The binder covers a surface of the target, a carboxypeptidase-like regulatory domain-containing protein from Flavobacteriaceae, that is built from short stretches of strand and the loops around them. Aromatic and aliphatic side chains lie there among polar and charged ones, many of them lysines. All structures and binding effects described here are computational predictions, with no experimental measurement behind them.

The target sequence is: MKKLFLTFLMLFFSFSVFSQEKLIKGIIIDSLNKPIQYANIGILNKPIGTVSNQNGEYFLNIDNAVNSDTLKISCLGFKSVEKTINNILNSNYNVTLENHIEKLEEIVIKSDNLKTYTEGKDKTNTKKQVFFAIKNQKNLNLGSEIGRKFTLGSKKPSLLKEFKFFIKENNFETVKFRINFYTIVDNKPSKKINKTNIIVGVDNKTKGWINVDLTDYEIKTQEDIIVAVEWIECSKIGDKLSLPIIIPSFSSTHYYKFGTQAKWEKYGSISSSMMLTYKQ

The starting design, a 90-residue minibinder, is: DDDVDNFSFIAPFLKEAIKIGSKIFPNRKDQEEFVELFADRVLDKFPDGPIFGFGIGEDPESRLEKTSEMLKIFEETLKEVLERLEKRKR

In silico complex, binder last:
Amino acid sequence: MKKLFLTFLMLFFSFSVFSQEKLIKGIIIDSLNKPIQYANIGILNKPIGTVSNQNGEYFLNIDNAVNSDTLKISCLGFKSVEKTINNILNSNYNVTLENHIEKLEEIVIKSDNLKTYTEGKDKTNTKKQVFFAIKNQKNLNLGSEIGRKFTLGSKKPSLLKEFKFFIKENNFETVKFRINFYTIVDNKPSKKINKTNIIVGVDNKTKGWINVDLTDYEIKTQEDIIVAVEWIECSKIGDKLSLPIIIPSFSSTHYYKFGTQAKWEKYGSISSSMMLTYKQ
Amino acid sequence: DDDVDNFSFIAPFLKEAIKIGSKIFPNRKDQEEFVELFADRVLDKFPDGPIFGFGIGEDPESRLEKTSEMLKIFEETLKEVLERLEKRKR
Repeated sequence: MKKLFLTFLMLFFSFSVFSQEKLIKGIIIDSLNKPIQYANIGILNKPIGTVSNQNGEYFLNIDNAVNSDTLKISCLGFKSVEKTINNILNSNYNVTLENHIEKLEEIVIKSDNLKTYTEGKDKTNTKKQVFFAIKNQKNLNLGSEIGRKFTLGSKKPSLLKEFKFFIKENNFETVKFRINFYTIVDNKPSKKINKTNIIVGVDNKTKGWINVDLTDYEIKTQEDIIVAVEWIECSKIGDKLSLPIIIPSFSSTHYYKFGTQAKWEKYGSISSSMMLTYKQ
Repeated sequence: DDDVDNFSFIAPFLKEAIKIGSKIFPNRKDQEEFVELFADRVLDKFPDGPIFGFGIGEDPESRLEKTSEMLKIFEETLKEVLERLEKRKR
């Protein structure tokens, strides 16, 4: 009786210990003091991340991080910054990002008689899915990416023309995605090939195929690539956002990153419903 | 291997099922049957959860219970596919 009561009291006391939310917040600006929208803020190698808003503001819950962890802030066209959480004073971290243009190898397409090819997986009739929106996610999982390897083969230059991906579930009134094109190093995404952000908006809880015209972005490659769909913005109300997956899909490679600065996960014989059209 | 975050719990089991299937079943048709049936049964067991990102924020005991359920599904699926193959040899 006394041991059971003491055990019950200790469980009750432990439950009553208030766990205070840990938050890092701040504003991200460029060297001209202009806000940087859609910068990636996250804990390096952890599924803890978010994306800056139109005023360059960010709010990151770090309950699941430790003081020795590193916060990383990155954005296309800027040099990334890193800071150990232990060195962030008063839970406020404002950052000025310096411009940094990655130099990409020039790829010349000399032929006037290019042929059009389509690569990918167009099957959508599956019960299986991968979610952007996940229950009990303290940071809403913004900046997570779902991707697929595209085998373009050969050493011939390719010009990307269209990308499309299928949305299986969506109950957000508005959603924005960023489409990222990566080189491959050690079987994982590496450098971005696209020079500017490619943002795609979806309204009215739209599901189905989303087509992205790539013509004006002039994306060129001589090698296989990874294309990923990044969740960067949504309306306030909603809790379902998913893409279908095909299992098994032999010769396909699925890529997955939960959190803006998390590690990439690679899954062979799995594919999202994604198609890439290119000229070669 | 690396420190695995708790939010991608189901995906590691699917990865292992694909790997083990390739060792047990030398032809692709049988590998596909095993993997598809395993993935379908995982979905039937966890119909309201995502296959990927499952287990984020869960305590160790909840993860152990889900691991036990996944191993049970794996064993039952393997047994059923082997039985199907034996019947097809007749």

Each step alters the baseline, meaning the best design so far, and is judged against it. Changes always refer to binder residues.

The first step is D40G, in the binder's second helix. The starting design has no reliable placement on the target, so D40 has no partners that can be named. The variant ranks worse and is set aside. Its placement is just as uncertain, so contacts cannot explain the result, although glycine generally makes a helix less stable.

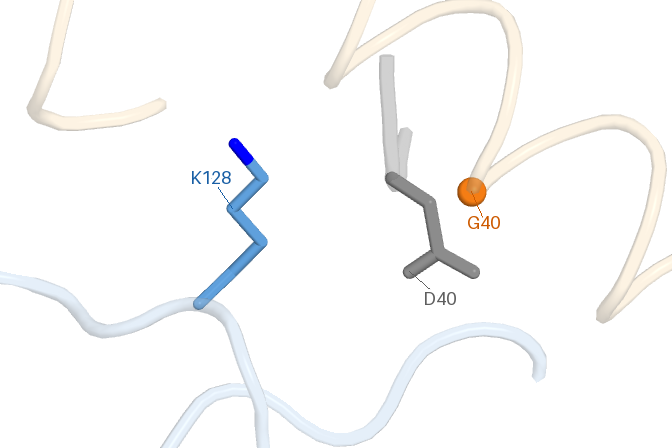
D40G is shown near target K128, with the old side chain in gray, the new one in orange and target residues in blue. Dashes in these pictures mark polar contacts in a single prediction; some don't hold up in repeat predictions, and the text doesn't count them.

I18H replaces a hydrophobic residue of the first helix, likewise without known partners, with a more polar ring. Predicted affinity is lower, and I18 stays. The binder still finds no dependable pose, which leaves the cause open.

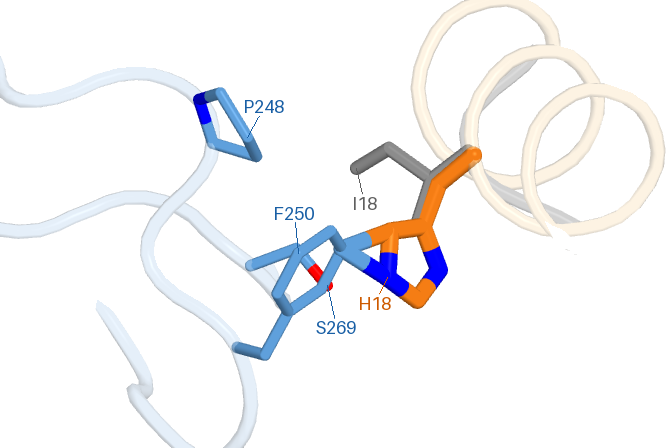
I18H is shown with target P248, F250 and S269, the old binder laid onto the new pose.

D3P/G55P puts prolines into two loops, at positions whose contacts are also undefined. The pair is predicted to be advantageous and becomes the baseline. The binder now takes up a defined position, with P3 resting against target F258 and P55 making no consistent contact. Proline restricts the backbone, so stiffer loops may help alongside the new nonpolar contact, but the two changes cannot be credited separately.

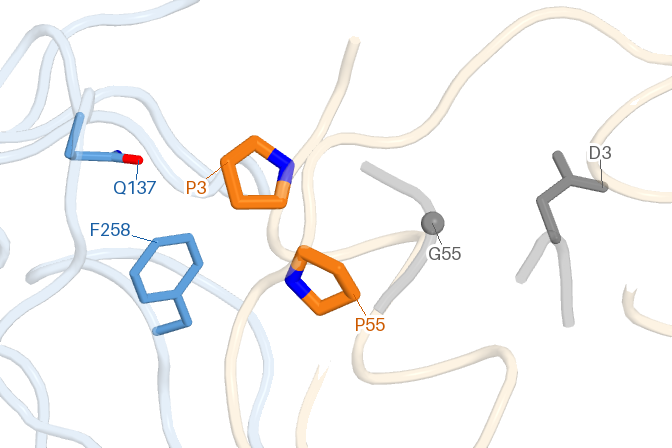
D3P/G55P is shown with target Q137 and F258, the old binder laid onto the new pose.

K15Q alters a first-helix lysine that only grazes target K266. The change is predicted to strengthen binding and is carried forward. Q15 lies against target Y267 and hydrogen-bonds to the backbone of G268, while the pose shifts and binder V35 meets target I247. A neutral amide probably suits this spot because it can pair with the backbone without bringing a positive charge close to a target lysine.

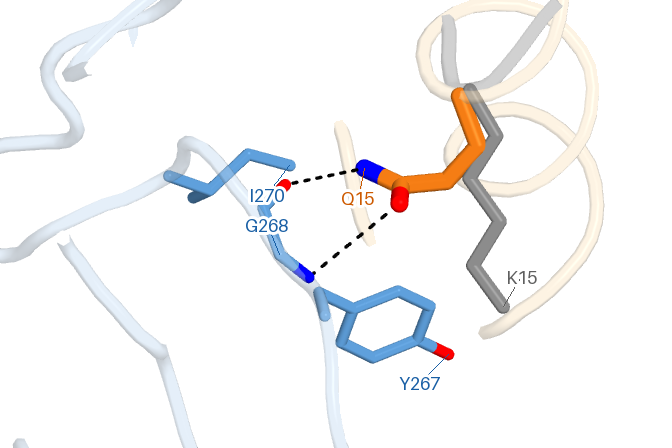
K15Q is shown with target Y267, G268 and I270, the old binder laid onto the new pose.

L14V/L43V shortens a leucine in each helix: L14 makes marginal contact with target I247, and L43 leans on target K127. This design ranks better and takes over as the baseline. The pose moves again, with V14 seated against I247 and V43 against K128, and binder A39 replaces V35 as a partner of I247. Smaller side chains may let the helices settle closer to the target, though either valine could be responsible.

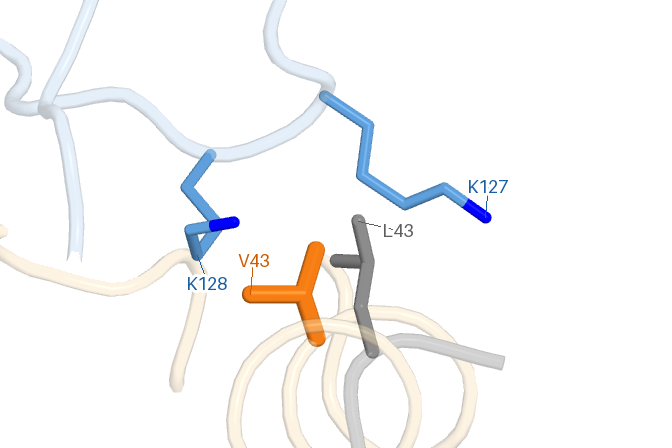
L43V, one half of this step, is shown with target K127 and K128.

Q31S/E32D trims neighbors in the second helix, where Q31 brushes target F250 and E32 lies across P248 and F250. The pair is predicted to be tolerated, with no clear gain, and the baseline is unchanged. S31 has no lasting contact, and D32 reaches only P248. Contact with F250 from these positions therefore seems to contribute little.

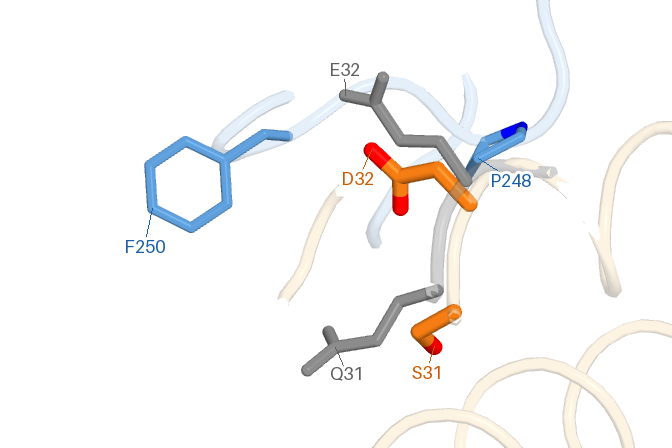
Q31S/E32D is shown with target P248 and F250.

F52I exchanges an aromatic loop residue, which touches target I270, for a branched aliphatic one. It ranks about the same and is not adopted. The pose shifts, and I52 meets target H254 and Y267 instead. One set of contacts may simply be compensating for another.

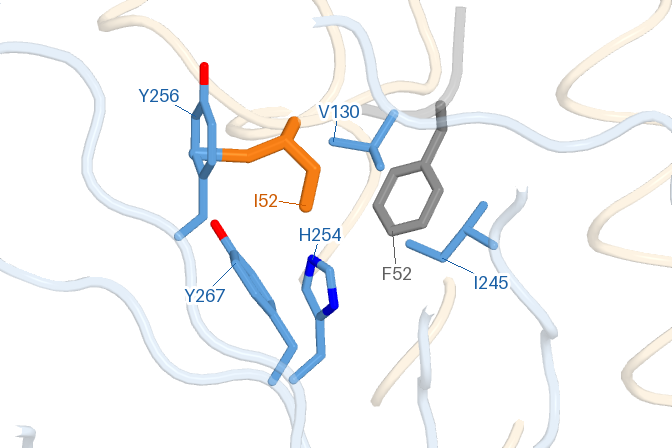
F52I is shown with target V130, I245, H254, Y256 and Y267, the old binder laid onto the new pose.

E32L/D44K changes two acidic residues of the second helix, E32 beside target P248 and F250, and D44 in a salt bridge with target K127. The combination is predicted to be severely damaging and is discarded. The binder no longer has a reliable placement. Turning an attraction to K127 into a likely repulsion is a plausible cause, but the leucine may share the blame.

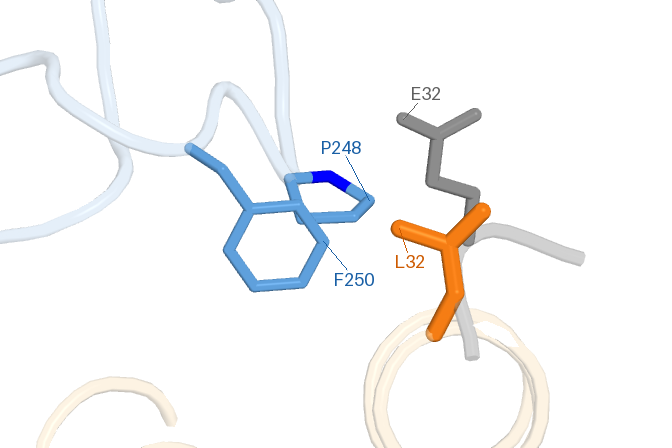
E32L, one of the two changes, is shown with target P248 and F250.

F7N puts a small polar residue in the loop before the first helix, where F7 sits against target F258. Predicted affinity is higher, and N7 joins the baseline. It contacts target P47 and forms a hydrogen bond through its backbone to target E265, while binder D5 gains contact with K263. Removing the bulky ring probably frees the loop to lie along the strand that carries E265.

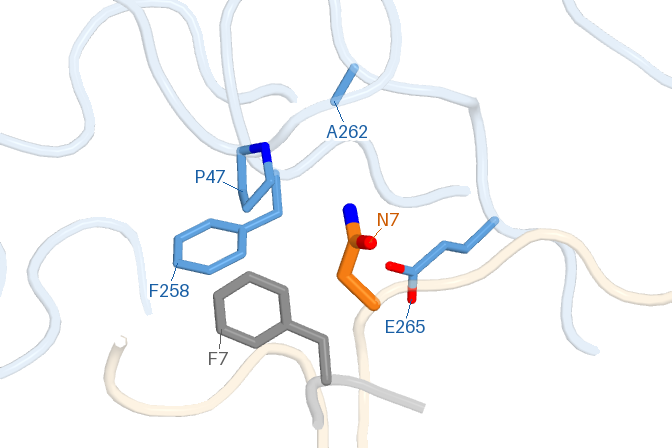
F7N is shown with target P47, F258, A262 and E265.

S8K/I56L alters two loop residues. S8 hydrogen-bonds to target E265 through its backbone and to E265 and Y267 through its side chain, and I56 touches target N64. The variant ranks worse, so neither change is kept. K8 forms a salt bridge with E265, but the serine's hydrogen bonds disappear, as do the N7 backbone bond and the contact of D5 with K263. L56 has no stable partner. Binder Q31 and I51 pick up target F250 and I247, respectively, which apparently does not make up for the loosened loop.

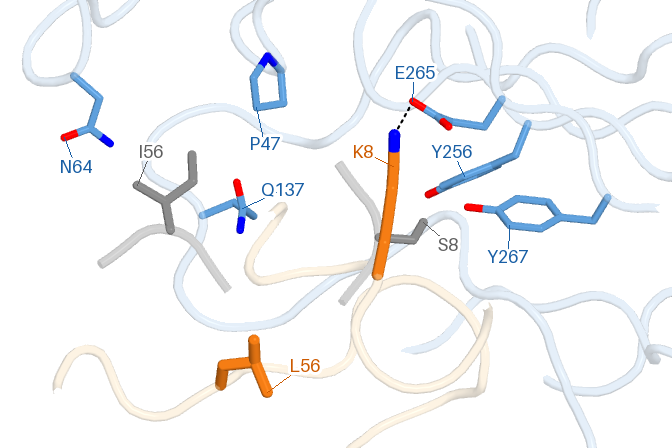
S8K/I56L is shown with target P47, N64, Q137, Y256, E265 and Y267.

E32T returns to the glutamate lying over target P248 and F250. Predicted affinity is essentially unchanged, and E32 remains. T32 keeps only the P248 contact, and binder I51 comes to touch target K128. Together with the earlier aspartate, this suggests that position 32 needs neither its full length nor its charge.

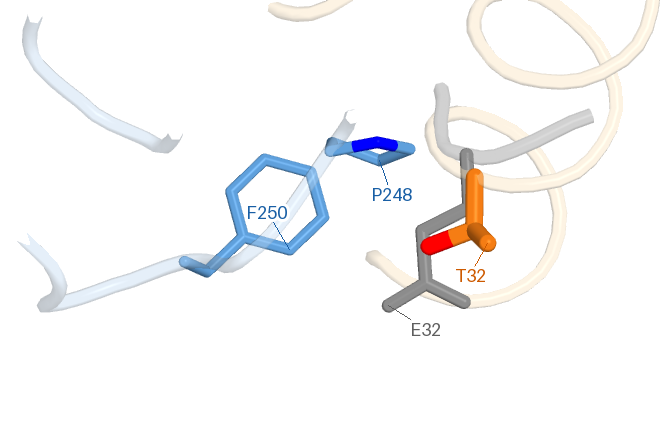
E32T is shown with target P248 and F250.

F52I is now applied to the baseline containing N7, in which F52 is surrounded by target V130, I245, H254, Y256, Y267 and I270. Here the change is predicted to weaken binding, and F52 is retained. I52 touches the same residues, but the pose shifts. Binder I51 gains target K128 and I247, while D5 loses K263 and S8 loses a hydrogen bond to E265. The ring probably fills this largely hydrophobic pocket better. The earlier, neutral result came when F52 was much less enclosed, so the value of a side chain appears to depend on the pose around it.

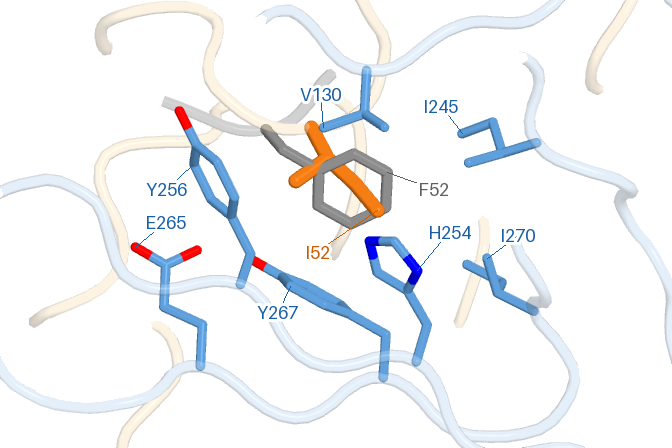
F52I is shown with target V130, I245, H254, Y256, E265, Y267 and I270.

S8P/A39N changes the serine bonded to target E265 and Y267, along with a second-helix alanine that fits against target K128 and I247. The design ranks far worse and is dropped. No trustworthy pose remains. Proline lacks both the backbone NH and the hydroxyl of serine, and asparagine brings polar bulk next to I247, so either change could disrupt the interface.

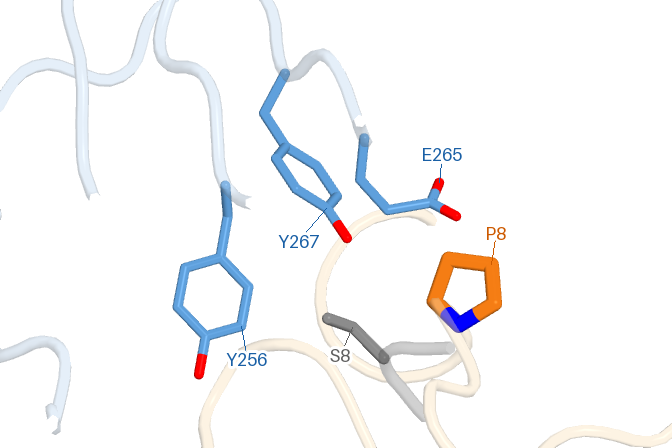
S8P, one part of the pair, is shown with target Y256, E265 and Y267.

S8K, by itself, again replaces the serine that links to target E265 and Y267. Predicted affinity is lower, and the baseline stands. K8 merely rests against E265, and the serine's hydrogen bonds, the N7 backbone bond and the D5 contact with K263 are again lost. Binder V43 and I51 add contacts with target K127 and K128, respectively. The lysine is thus harmful in the prediction even without I56L, probably because a long side chain cannot reproduce the short-range bonds that hold the loop.

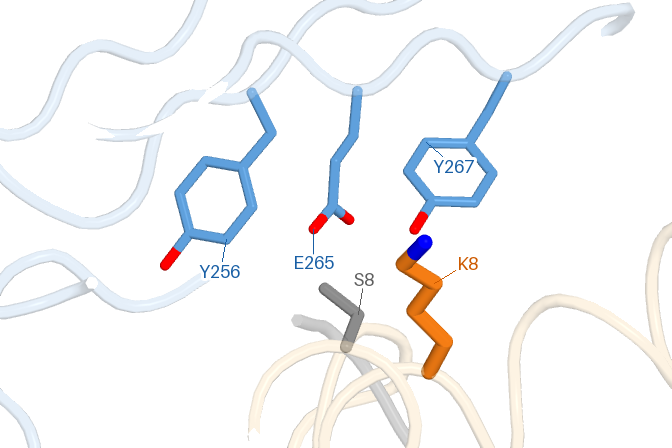
S8K is shown with target Y256, E265 and Y267.

The best design carries D3P/F7N/L14V/K15Q/L43V/G55P. It ranks far better than the start, and its interface is predicted with confidence.

Its sequence is: DDPVDNNSFIAPFVQEAIKIGSKIFPNRKDQEEFVELFADRVVDKFPDGPIFGFPIGEDPESRLEKTSEMLKIFEETLKEVLERLEKRKR

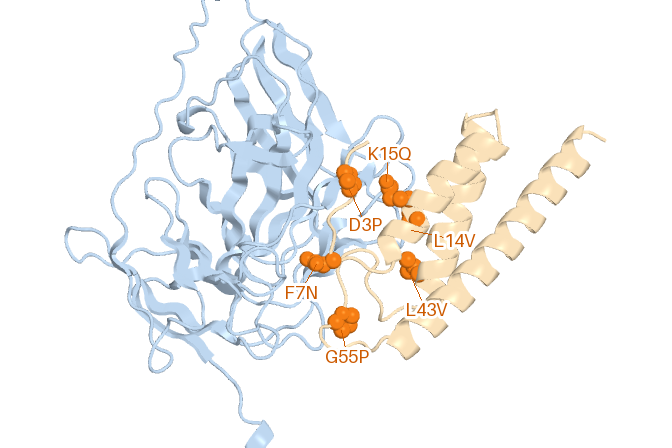
The whole final complex is shown with the target in pale blue, the binder in pale orange and the side chains that differ from the start as orange spheres.

On this target, the predictions favor a binder that pairs precise hydrogen bonds with well-fitted nonpolar contacts. Along target E265 to G268, they favor neutral polar residues: asparagine at binder position 7, serine at 8 and glutamine at 15. Position 52 is best served by an aromatic ring in the pocket lined by target V130, I245, H254, Y256, Y267 and I270. Compact nonpolar residues at 14, 35 and 39 cover target I247, with V43 against K128. Acidic residues meet the target's lysines, D5 pairing with K188, E36 with K123, D40 with K128 and D44 with K127, although these salt bridges are not tested individually. The loop prolines at 3 and 55 are favored as a pair, while positions 31 and 32 accept smaller polar residues.

The predictions argue against lysine at 8 or 15, phenylalanine at 7 and isoleucine at 52 once that position is enclosed, and, from the unplaced starting design, against glycine at 40 and histidine at 18. They count most heavily against E32L/D44K and S8P/A39N, each of which leaves the binder without a defined place on the target.